The target was a YceI family protein from Betaproteobacteria, possibly a single domain of the full protein, and the binder was a helical minibinder of 82 residues.

Target sequence: MSLTMVMFRSFVPPLGALLLAATQAGAQGVLIDKSEIRFVSKQMGVNVEGRFRKWKANIVFVPKDLDRSKADLEIDLGSIDLASEESETELKRPLWFDTSKFPVAKFVSSSIRNVGPDKYEVAGALTIKGVTKDAVVPFALKKDASGNSLAEGNFTLKRLDYRVGEKEWADTETVANDVIVRVRMVLPPVQG

Starting binder sequence: NELEEELKELKELLKPLKIAMKFVSEQIDAIEKKLEKDKDEDDEDDKEIYKEEEKELKEIHKELFKIEIRIKRKIEELEEKE

Co-folded model of the target and the binder:
């Protein structure tokens, strides 16, 4: 056995291998087909519900170590579904989302904390139309019959703070300033 | 001038449209309150009638809102020319 063989075997970086193994053990995949992002807008006194057909999520949820947990979300704003082609087209225009310039909305978590039995808050930065604001999203955690983790959160934002629906659309009696966002994320069981 | 007068006329059209939509939304509200209070099962046929009436009113409201979108789009176009 030569010194060359010993040098090759000792060249494997143990910290790098340990980090890769730890990240693999903590990885979770969002079950897209069971997850959804919806919103409610009040238009001339009537609640109208929409959803986004396309989005990406990078969620690492470790209930016993929330400091290692994160929830990042990227929403394709052009994927909006309102069951009204006229409204969908209008929402993509410059006075609204301006999707040609700002195709995505992003949420990047900064912390997750426990606030009660199966209740949490995720704090982070929400960017819409180039405007970034801090947001705190409460969510509740459940298990379904298959053992999946079901996280359901409800967050109200003020659309005009993000310059969404300006000028002739800024009248909040026409379209309310408050928009309710409902998020359901389903994560498969984590094998410890 | 002519552009300013056209803009004024379009903005005046929004007033009766908004009045009509507010009236429709109030009728929807009234039906939703009746549906919440009549949770007893004695009036199941009445619940079906209210639900159908609500659906029709929501469609009318959606059509009125499309008109508002079109008027405001025209206003936007004219204001860009100024």
């Amino acid at each position: 056995m030569s010194l060359t063989m010993v040098m090759f075997r000792s060249f494997v970086p143990p910290l790098g291998a340990l980090l890769l193994a730890a990240t693999q053990a903590g990885a979770q995949g969002v079950l897209i087909d069971k997850s959804e992002i919806r919103f409610v807008s009040k238009q001339m006194g009537v609640n109208v519900e929409g959803r986004f057909r396309k989005w990406k999520a990078n969620i690492v949820f470790v209930p016993k170590d929330l400091d290692r947990s994160k929830a990042d979300l990227e929403i394709d704003l052009g994927s909006i579904d309102l069951a009204s082609e006229e409204s969908e087209t209008e929402l993509k225009r410059p006075l609204w989302f301006d999707t040609s310039k700002f195709p995505v909305a992003k949420f990047v978590s900064s912390s997750i904390r426990n606030v009660g039995p199966d209740k949490y808050e995720v704090a982070g930065a929400l960017t819409i139309k180039g405007v970034t604001k801090d947001a705190v999203v409460p969510f509740a955690l459940k298990k379904d019959a298959s053992g999946n983790s079901l996280a359901e959160g409800n967050f109200t934002l003020k659309r005009l703070d993000y310059r969404v629906g300006e000028k002739e659309w800024a009248d909040t009696e026409t379209v309310a300033n408050d928009v309710i966002v409902r998020v359901r994320m389903v994560l498969p069981p984590v094998q410890g | 001038n002519e552009l300013e007068e056209e803009l004024k006329e379009l903005k005046e059209l929004l007033k009766p449209l908004k009045i009509a939509m507010k009236f429709v939304s109030e009728q929807i509200d009234a039906i939703e309150k009746k549906l919440e209070k009549d949770k007893d099962e004695d009036d199941e046929d009445d619940k079906e009638i209210y639900k159908e009436e609500e659906k029709e009113l929501k469609e009318i409201h959606k059509e009125l809102f499309k008109i508002e979108i079109r008027i405001k789009r025209k206003i936007e176009e004219l204001e860009e020319k100024e």

The site on the target combined a mostly nonpolar stretch from Gln43 to Val46, an acidic helical patch at Glu86 and Glu90 with Arg93 and Leu95 just beyond, and a segment containing Glu168 and Trp169. The binder's second helix made most of the contacts, while its first helix lay against the target's Met44 and Gly45.

All structures and outcomes described here came from computation, and none was measured in an experiment. Each design was built on the best one so far, called the parent, and replaced it only by outperforming it.

Predicted affinity following Lys8→Ala/Met21→Ala/Glu79→Lys, with the starting binder as reference, increased. On the second helix, Glu79 had sat near the target's Glu168, and lysine turned that pairing of like charges into a salt bridge. This was a plausible source of the gain, although the replacements were not tested separately. Ala21 still touched the target's Met44, and position 8 had no steady contact. This design became the parent.

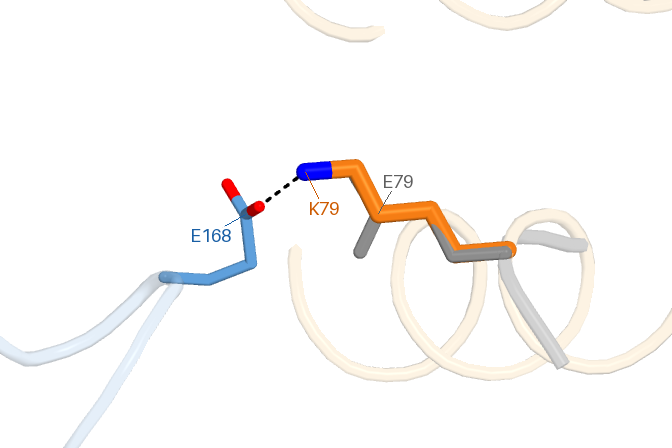
Glu79→Lys beside the target's Glu168, with the old side chain gray, the new one orange and target residues blue. Only one of the repeated predictions is pictured each time, with dashes for its possible hydrogen bonds; the text goes by what most predictions agree on, which may be fewer bonds.

Consider next Lys66→Gln/Ile69→Val/Arg70→Phe/Lys79→Arg, which hurt predicted binding. Ile69 had rested against the target's Glu86, Ser87, Glu90 and Trp169, but the shorter valine reached only the last two. Phe70 gave up arginine's salt bridge to the target's Glu86. New hydrogen bonds from Gln66 to the target's Ser84 and Ser87 apparently did not compensate, and Arg79 simply kept the existing salt bridge.

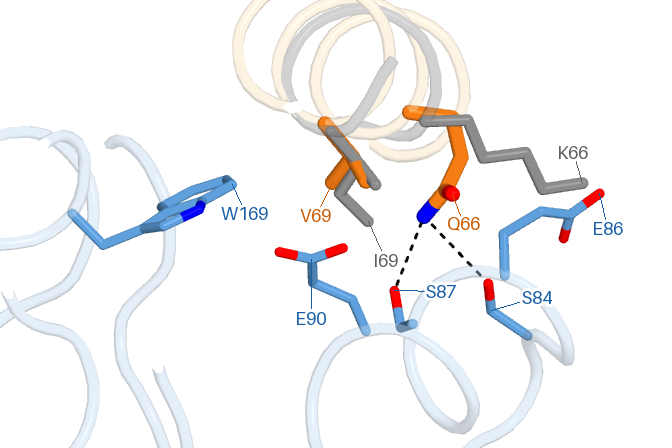
Ile69→Val and Lys66→Gln with the target's Ser84, Glu86, Ser87, Glu90 and Trp169.

With Glu56→Ile/Lys72→Leu/Glu76→Arg, modelled binding weakened. Lys72 had lain against the target's Glu168 and Trp169 and hydrogen-bonded to the Glu168 backbone, whereas leucine only grazed the target here. Arg76 exchanged a salt bridge with the target's Arg93 for a place beside its Lys167, another positive charge. Either change could have been costly, while position 56 made no lasting contact.

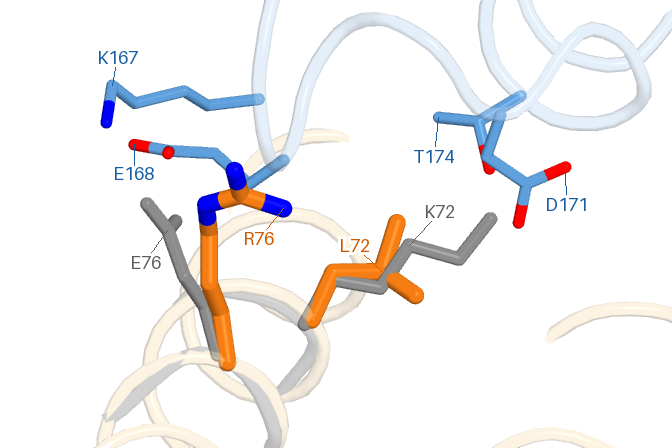
Glu76→Arg and Lys72→Leu near the target's Lys167 and Glu168, with the old binder laid onto the new pose.

Introducing Lys72→Pro/Arg73→Asn/Glu76→Ala brought a steep decline in predicted binding. The binder lost both the bridge from Arg73 to the target's Glu90 and that from Glu76 to its Arg93, although Asn73 formed hydrogen bonds. Proline, which lacks a backbone amide hydrogen, may also have strained the second helix.

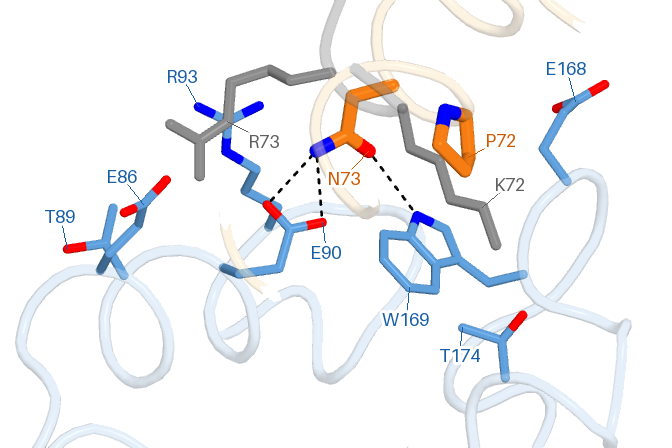
Arg73→Asn and Lys72→Pro with the target's Glu90, Arg93, Glu168 and Trp169.

Following Leu17→Phe/Ala21→Trp/Lys66→Glu/Glu68→Ser, computed affinity fell below the parent's. Glu66 gained a hydrogen bond to the target's Ser84 but placed a negative charge beside its Glu86. Ser68 lost most of glutamate's contact with the target. On the first helix, Phe17 made no steady contact, and bulky Trp21 reached the target's Met44 and Thr174. It may have crowded its neighbors, since the binder's His61 lost its hold on Met44.

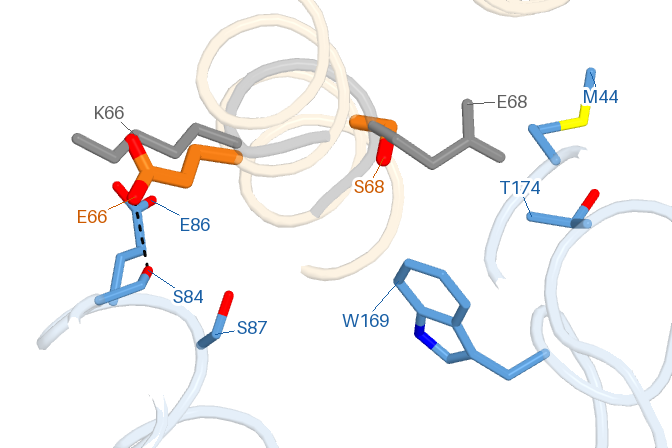
Lys66→Glu and Glu68→Ser with the target's Met44, Ser84, Glu86 and Trp169.

The next design carried Ser25→Tyr/Lys66→His/Lys72→Tyr/Arg73→Asn, and it hurt modelled binding. Tyr25 extended to the target's Val46 and His66 hydrogen-bonded to its Ser84. However, Tyr72 kept only the contact with the target's Trp169, and Asn73 traded the salt bridge to its Glu90 for hydrogen bonds. Removing three positive charges from a helix facing several glutamates was probably unhelpful.

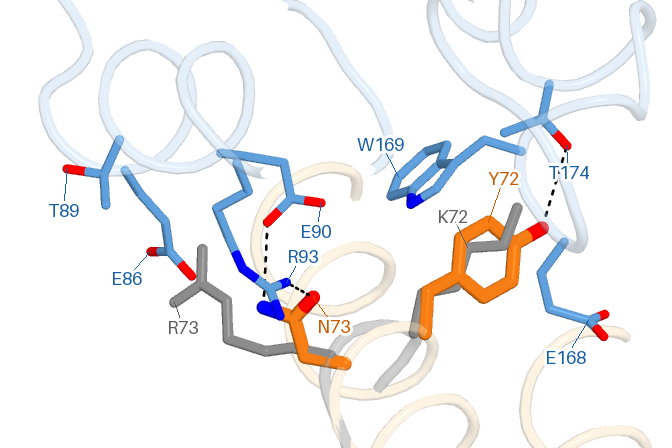
Lys72→Tyr and Arg73→Asn with the target's Glu90, Arg93, Glu168 and Trp169.

With Leu17→Ile/Ser25→Thr/Ile28→Val/Ile69→Met, predicted binding weakened. On the first helix, Ile17 lost a faint contact with the target's Met44 and Val28 no longer reached its Val46, though Thr25 gained contacts with both. Met69 touched the same target residues as isoleucine. These mixed changes did not clearly explain the result.

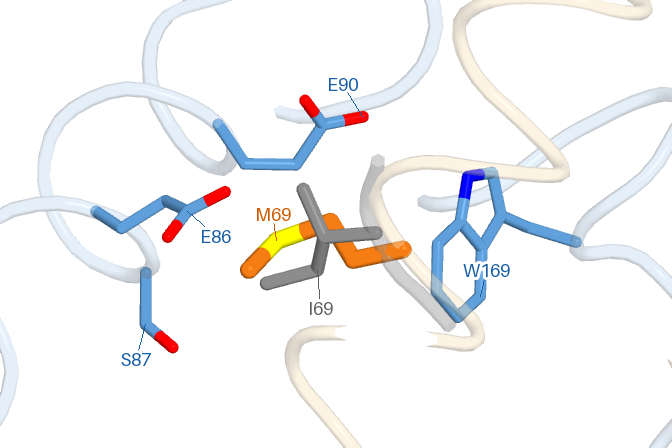
Ile69→Met among the target's Glu86, Ser87, Glu90 and Trp169.

Lys22→Arg/Ile28→Val/Lys72→Asn produced a decline in computed binding. Asn72 stayed against the target's Glu168 and Trp169 but lost the backbone hydrogen bond, and its short polar side chain may have suited the tryptophan ring poorly. Val28 again fell short of the target's Val46. Position 22 had no steady partner before or after.

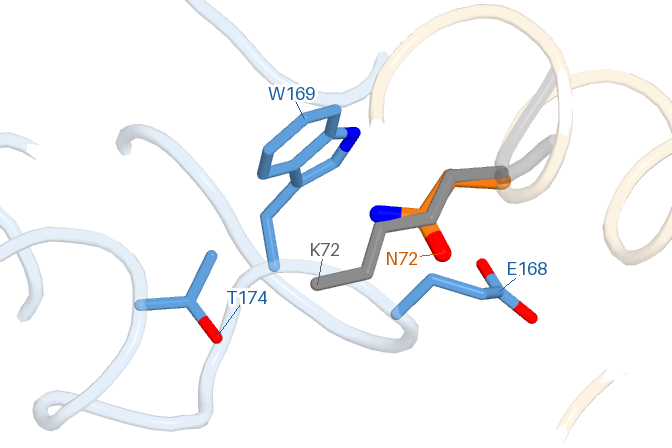
Lys72→Asn with the target's Glu168, Trp169 and Thr174.

Predicted affinity following His61→Arg/Glu68→Tyr/Ile69→Arg/Arg73→Gln decreased sharply. The binder could not be placed reliably, so only the former contacts offered clues. His61 had hydrogen-bonded to the backbone of the target's Gln43 and Met44, Glu68 and Ile69 had both touched its Trp169, and Arg73 had paired with its Glu90. Disturbing all of these together probably removed too much support.

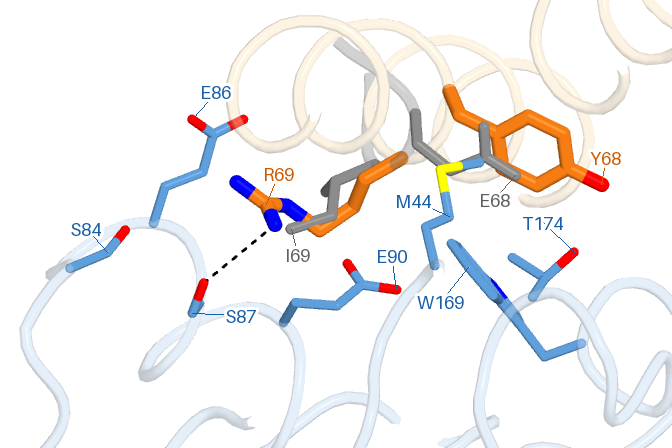
Ile69→Arg and Glu68→Tyr with the target's Met44, Glu86, Glu90 and Trp169.

Now take Lys11→Val/Leu17→Phe/Arg73→Phe, which badly hurt predicted binding. Positions 11 and 17 had only brushed the target. Phe73 still lay against the target's Arg93 but could not form a salt bridge with its Glu90. That made position 73 the likeliest cause, although effects on the binder's own fold could not be excluded.

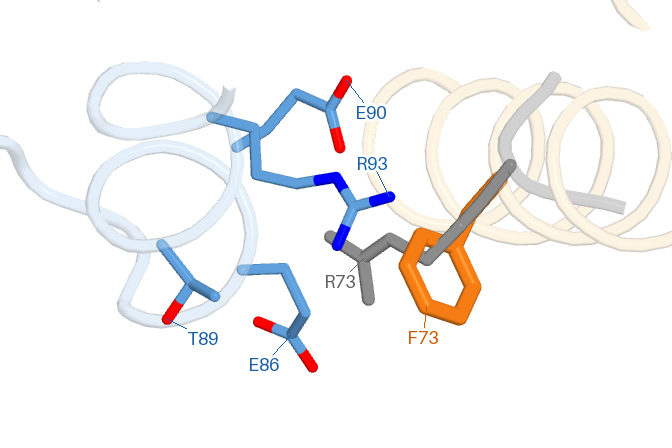
Arg73→Phe near the target's Glu86, Glu90 and Arg93.

With Glu52→Arg/Glu68→Thr/Lys72→Leu/Lys79→Gln, modelled binding improved. Leu72 lost lysine's hydrogen bond but this time settled against the target's Glu168 and Trp169, offering a nonpolar surface to the ring. Thr68 retained contact only with the target's Met44, and Arg52 had no steady partner. Gln79 gave up the salt bridge to the target's Glu168, but the binder's Lys11 formed one instead.

Since Leu72 had also appeared in a weaker design, the benefit seemed to depend on the combination. All four replacements were carried into the new parent.

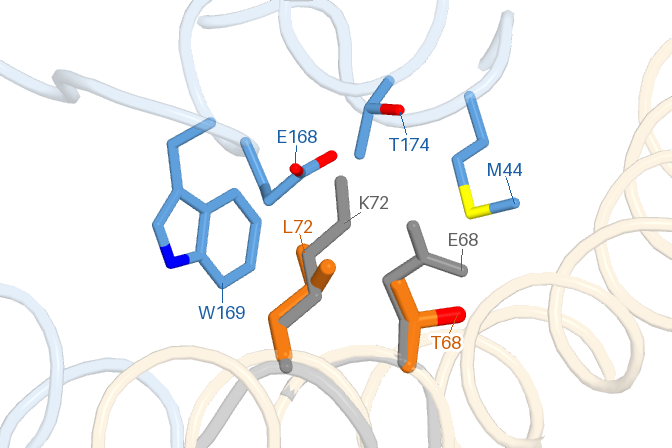
Lys72→Leu and Glu68→Thr with the target's Met44, Glu168, Trp169 and Thr174.

Introducing Lys66→Arg/Ile69→Met/Leu72→Val/Glu76→Met gave a decline in predicted binding. The smaller Val72 lost contact with the target's Glu168. Met76 spread across the target's Leu95, Glu168 and Trp169 but surrendered the bridge to its Arg93. Met69 kept the same partners, and Arg66 drew closer to the target's Glu86. The added packing apparently did not offset the losses.

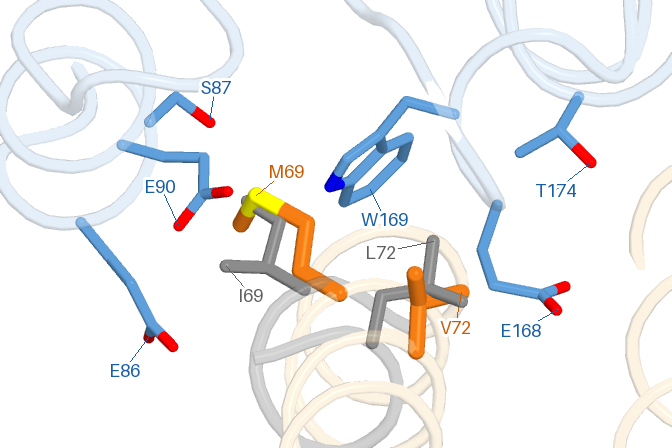
Ile69→Met and Leu72→Val with the target's Glu86, Glu90, Glu168 and Trp169.

Computed affinity following Lys51→Phe/Glu76→Arg/Gln79→Lys stayed close to the parent's. Arg76 lost the bridge to the target's Arg93, but both it and Lys79 paired with the target's Glu168, while the binder's Lys11 let go. Position 51 had no steady contact. One set of charge pairs seemed to have substituted for another, and the parent was retained.

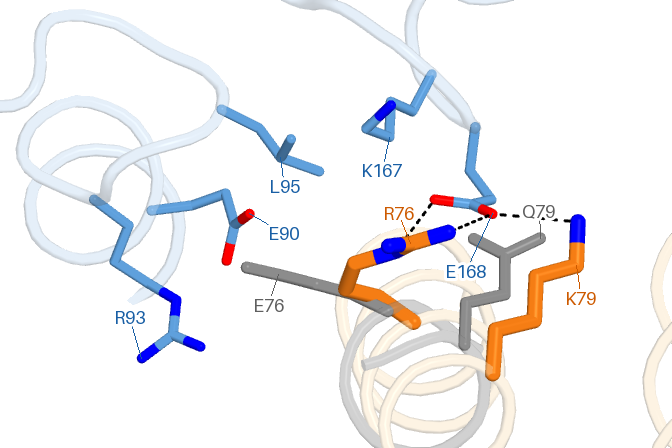
Glu76→Arg and Gln79→Lys with the target's Arg93, Leu95, Lys167 and Glu168.

Then came Leu17→Phe/Lys66→Arg/Ile69→Leu/Glu76→Lys, which greatly hurt modelled binding. Lys76 lost the bridge to the target's Arg93 without forming another, and the binder's Lys11 lost its bridge to Glu168. Leu69 no longer touched the target's Ser87, and Phe17 only skimmed its Met44. Arg66 did gain a salt bridge with the target's Glu86, so the contacts only partly explained so large a drop.

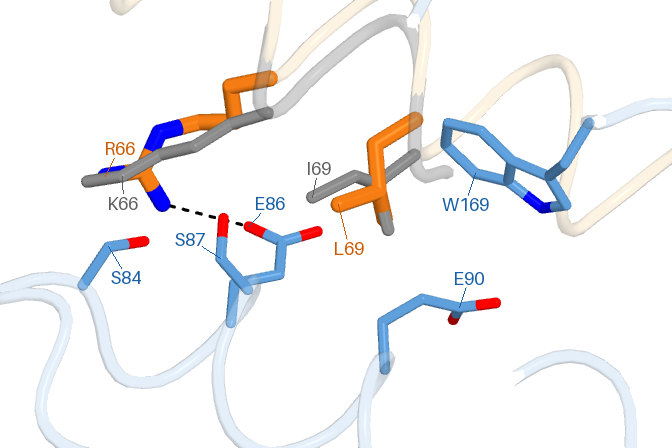
Ile69→Leu and Lys66→Arg with the target's Glu86, Ser87, Glu90 and Trp169.

With Ala21→Gly/Lys62→Leu/Phe65→Tyr, predicted binding held roughly steady. Tyr65 preserved the ring's contacts with the target's Gln43, Met44, Trp169 and Val175. Leu62 exchanged a hydrogen bond to the backbone of the target's Ala83 for packing against its Ser84, and Gly21 kept only a light touch on its Met44. These changes appeared tolerable together but were not kept.

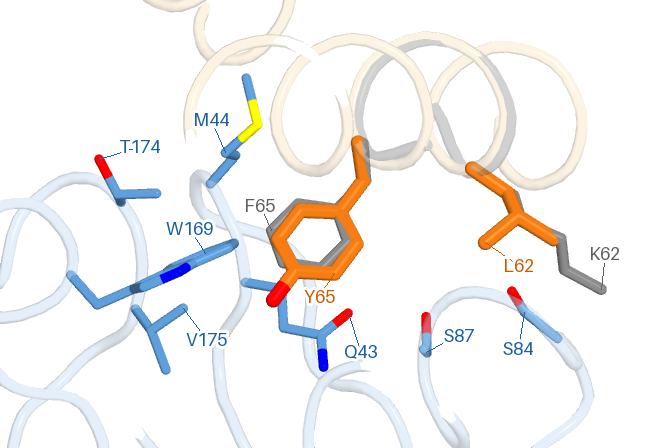
Phe65→Tyr and Lys62→Leu with the target's Gln43, Met44, Ser84, Trp169 and Val175.

Phe65→Leu/Arg73→Met/Glu76→Leu led to a steep decline in computed binding. Without the aromatic ring, position 65 no longer reached the target's Trp169 or Val175. Met73 and Leu76 both found Trp169 but abandoned the bridges to the target's Glu90 and Arg93. Nonpolar contact seemed a poor substitute in this charged region, and the binder's His61 and Lys62 also each lost a hydrogen bond.

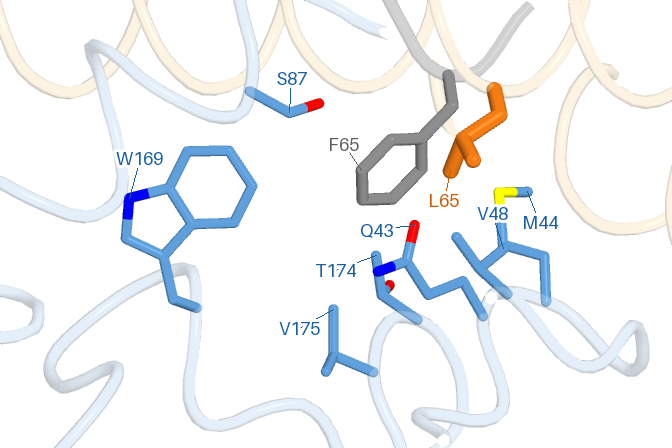
Phe65→Leu with the target's Gln43, Met44, Trp169 and Val175.

Predicted affinity following Ser25→Ala/Glu53→Leu/Glu76→Arg fell far below the parent's. No dependable binding pose emerged. Ser25 had rested on the target's Gly45, Glu76 had paired with its Arg93, and Glu53 had made no steady contact. Arg76 had been tolerated alongside Phe51 and Lys79, so the charge reversal could not simply be blamed, and the cause remained unclear.

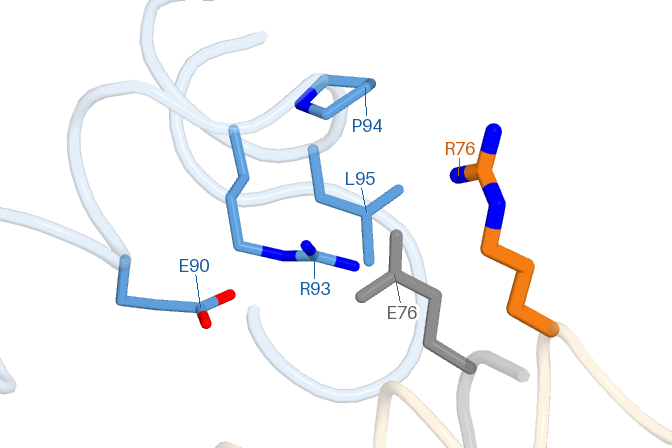
Glu76→Arg near the target's Glu90, Arg93 and Leu95, with the variant laid onto the earlier design's pose.

Consider Ser25→Lys/Phe65→His/Glu76→Gly, which severely hurt predicted binding. Lys25 extended to the target's Val46. The smaller, more polar His65 hydrogen-bonded to the target's Gln43 but lost its contact with Val175. Gly76 gave up the interactions with the target's Arg93 and Leu95 and may have loosened the helix, as glycine often does.

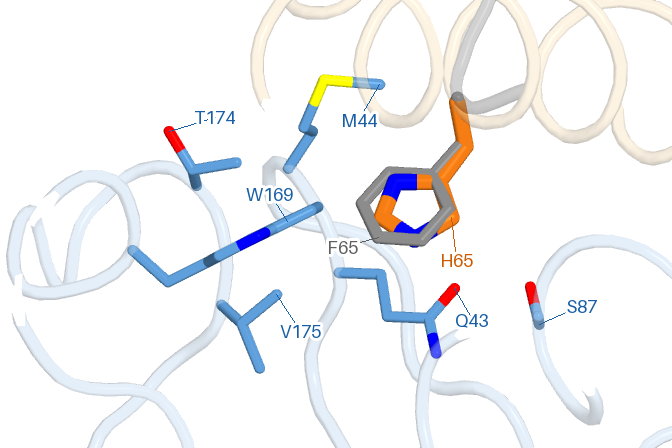
Phe65→His with the target's Gln43, Met44, Trp169 and Val175.

The best design overall was therefore the parent that combined Lys8→Ala/Met21→Ala/Glu52→Arg/Glu68→Thr/Lys72→Leu/Glu79→Gln, counted from the starting binder. It was predicted to bind far better than the start, with a confidently modelled interface.

Final binder sequence: NELEEELAELKELLKPLKIAAKFVSEQIDAIEKKLEKDKDEDDEDDKEIYKREEKELKEIHKELFKITIRILRKIEELQEKE

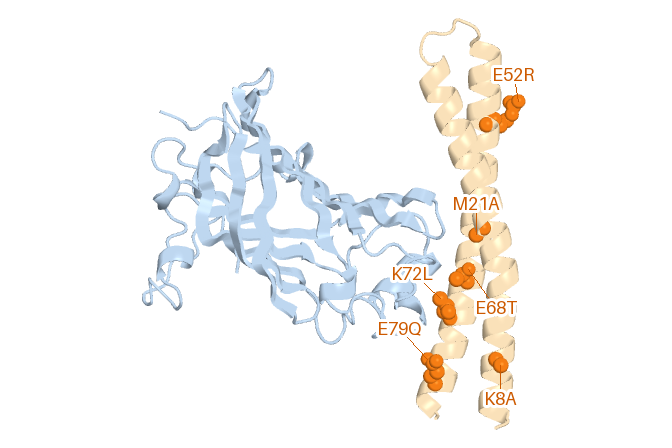
The whole final complex, with the target pale blue, the binder pale orange and side chains that differ from the start as orange spheres.

Because replacements always came in groups, the preferences at single positions remained inferences. At the center, the predictions favored a large aromatic side chain, phenylalanine or tyrosine, at binder position 65, against the target's Met44, Trp169 and Val175. Around it they favored isoleucine at 69, leucine at 72 paired with threonine at 68, and histidine at 61 to hydrogen-bond to the target's backbone. Small residues at 21 and 25 suited the first helix.

At the charged edge, the predictions favored the binder's Arg70 and Arg73 opposite the target's Glu86 and Glu90, its Glu76 opposite Arg93, and a positive partner for Glu168, supplied from position 11 or 79. They argued against a smaller side chain at 65, an acid at 66 or 79, proline or glycine in the binding stretch of the second helix, and uncharged residues in place of the salt bridges at 73 and 76.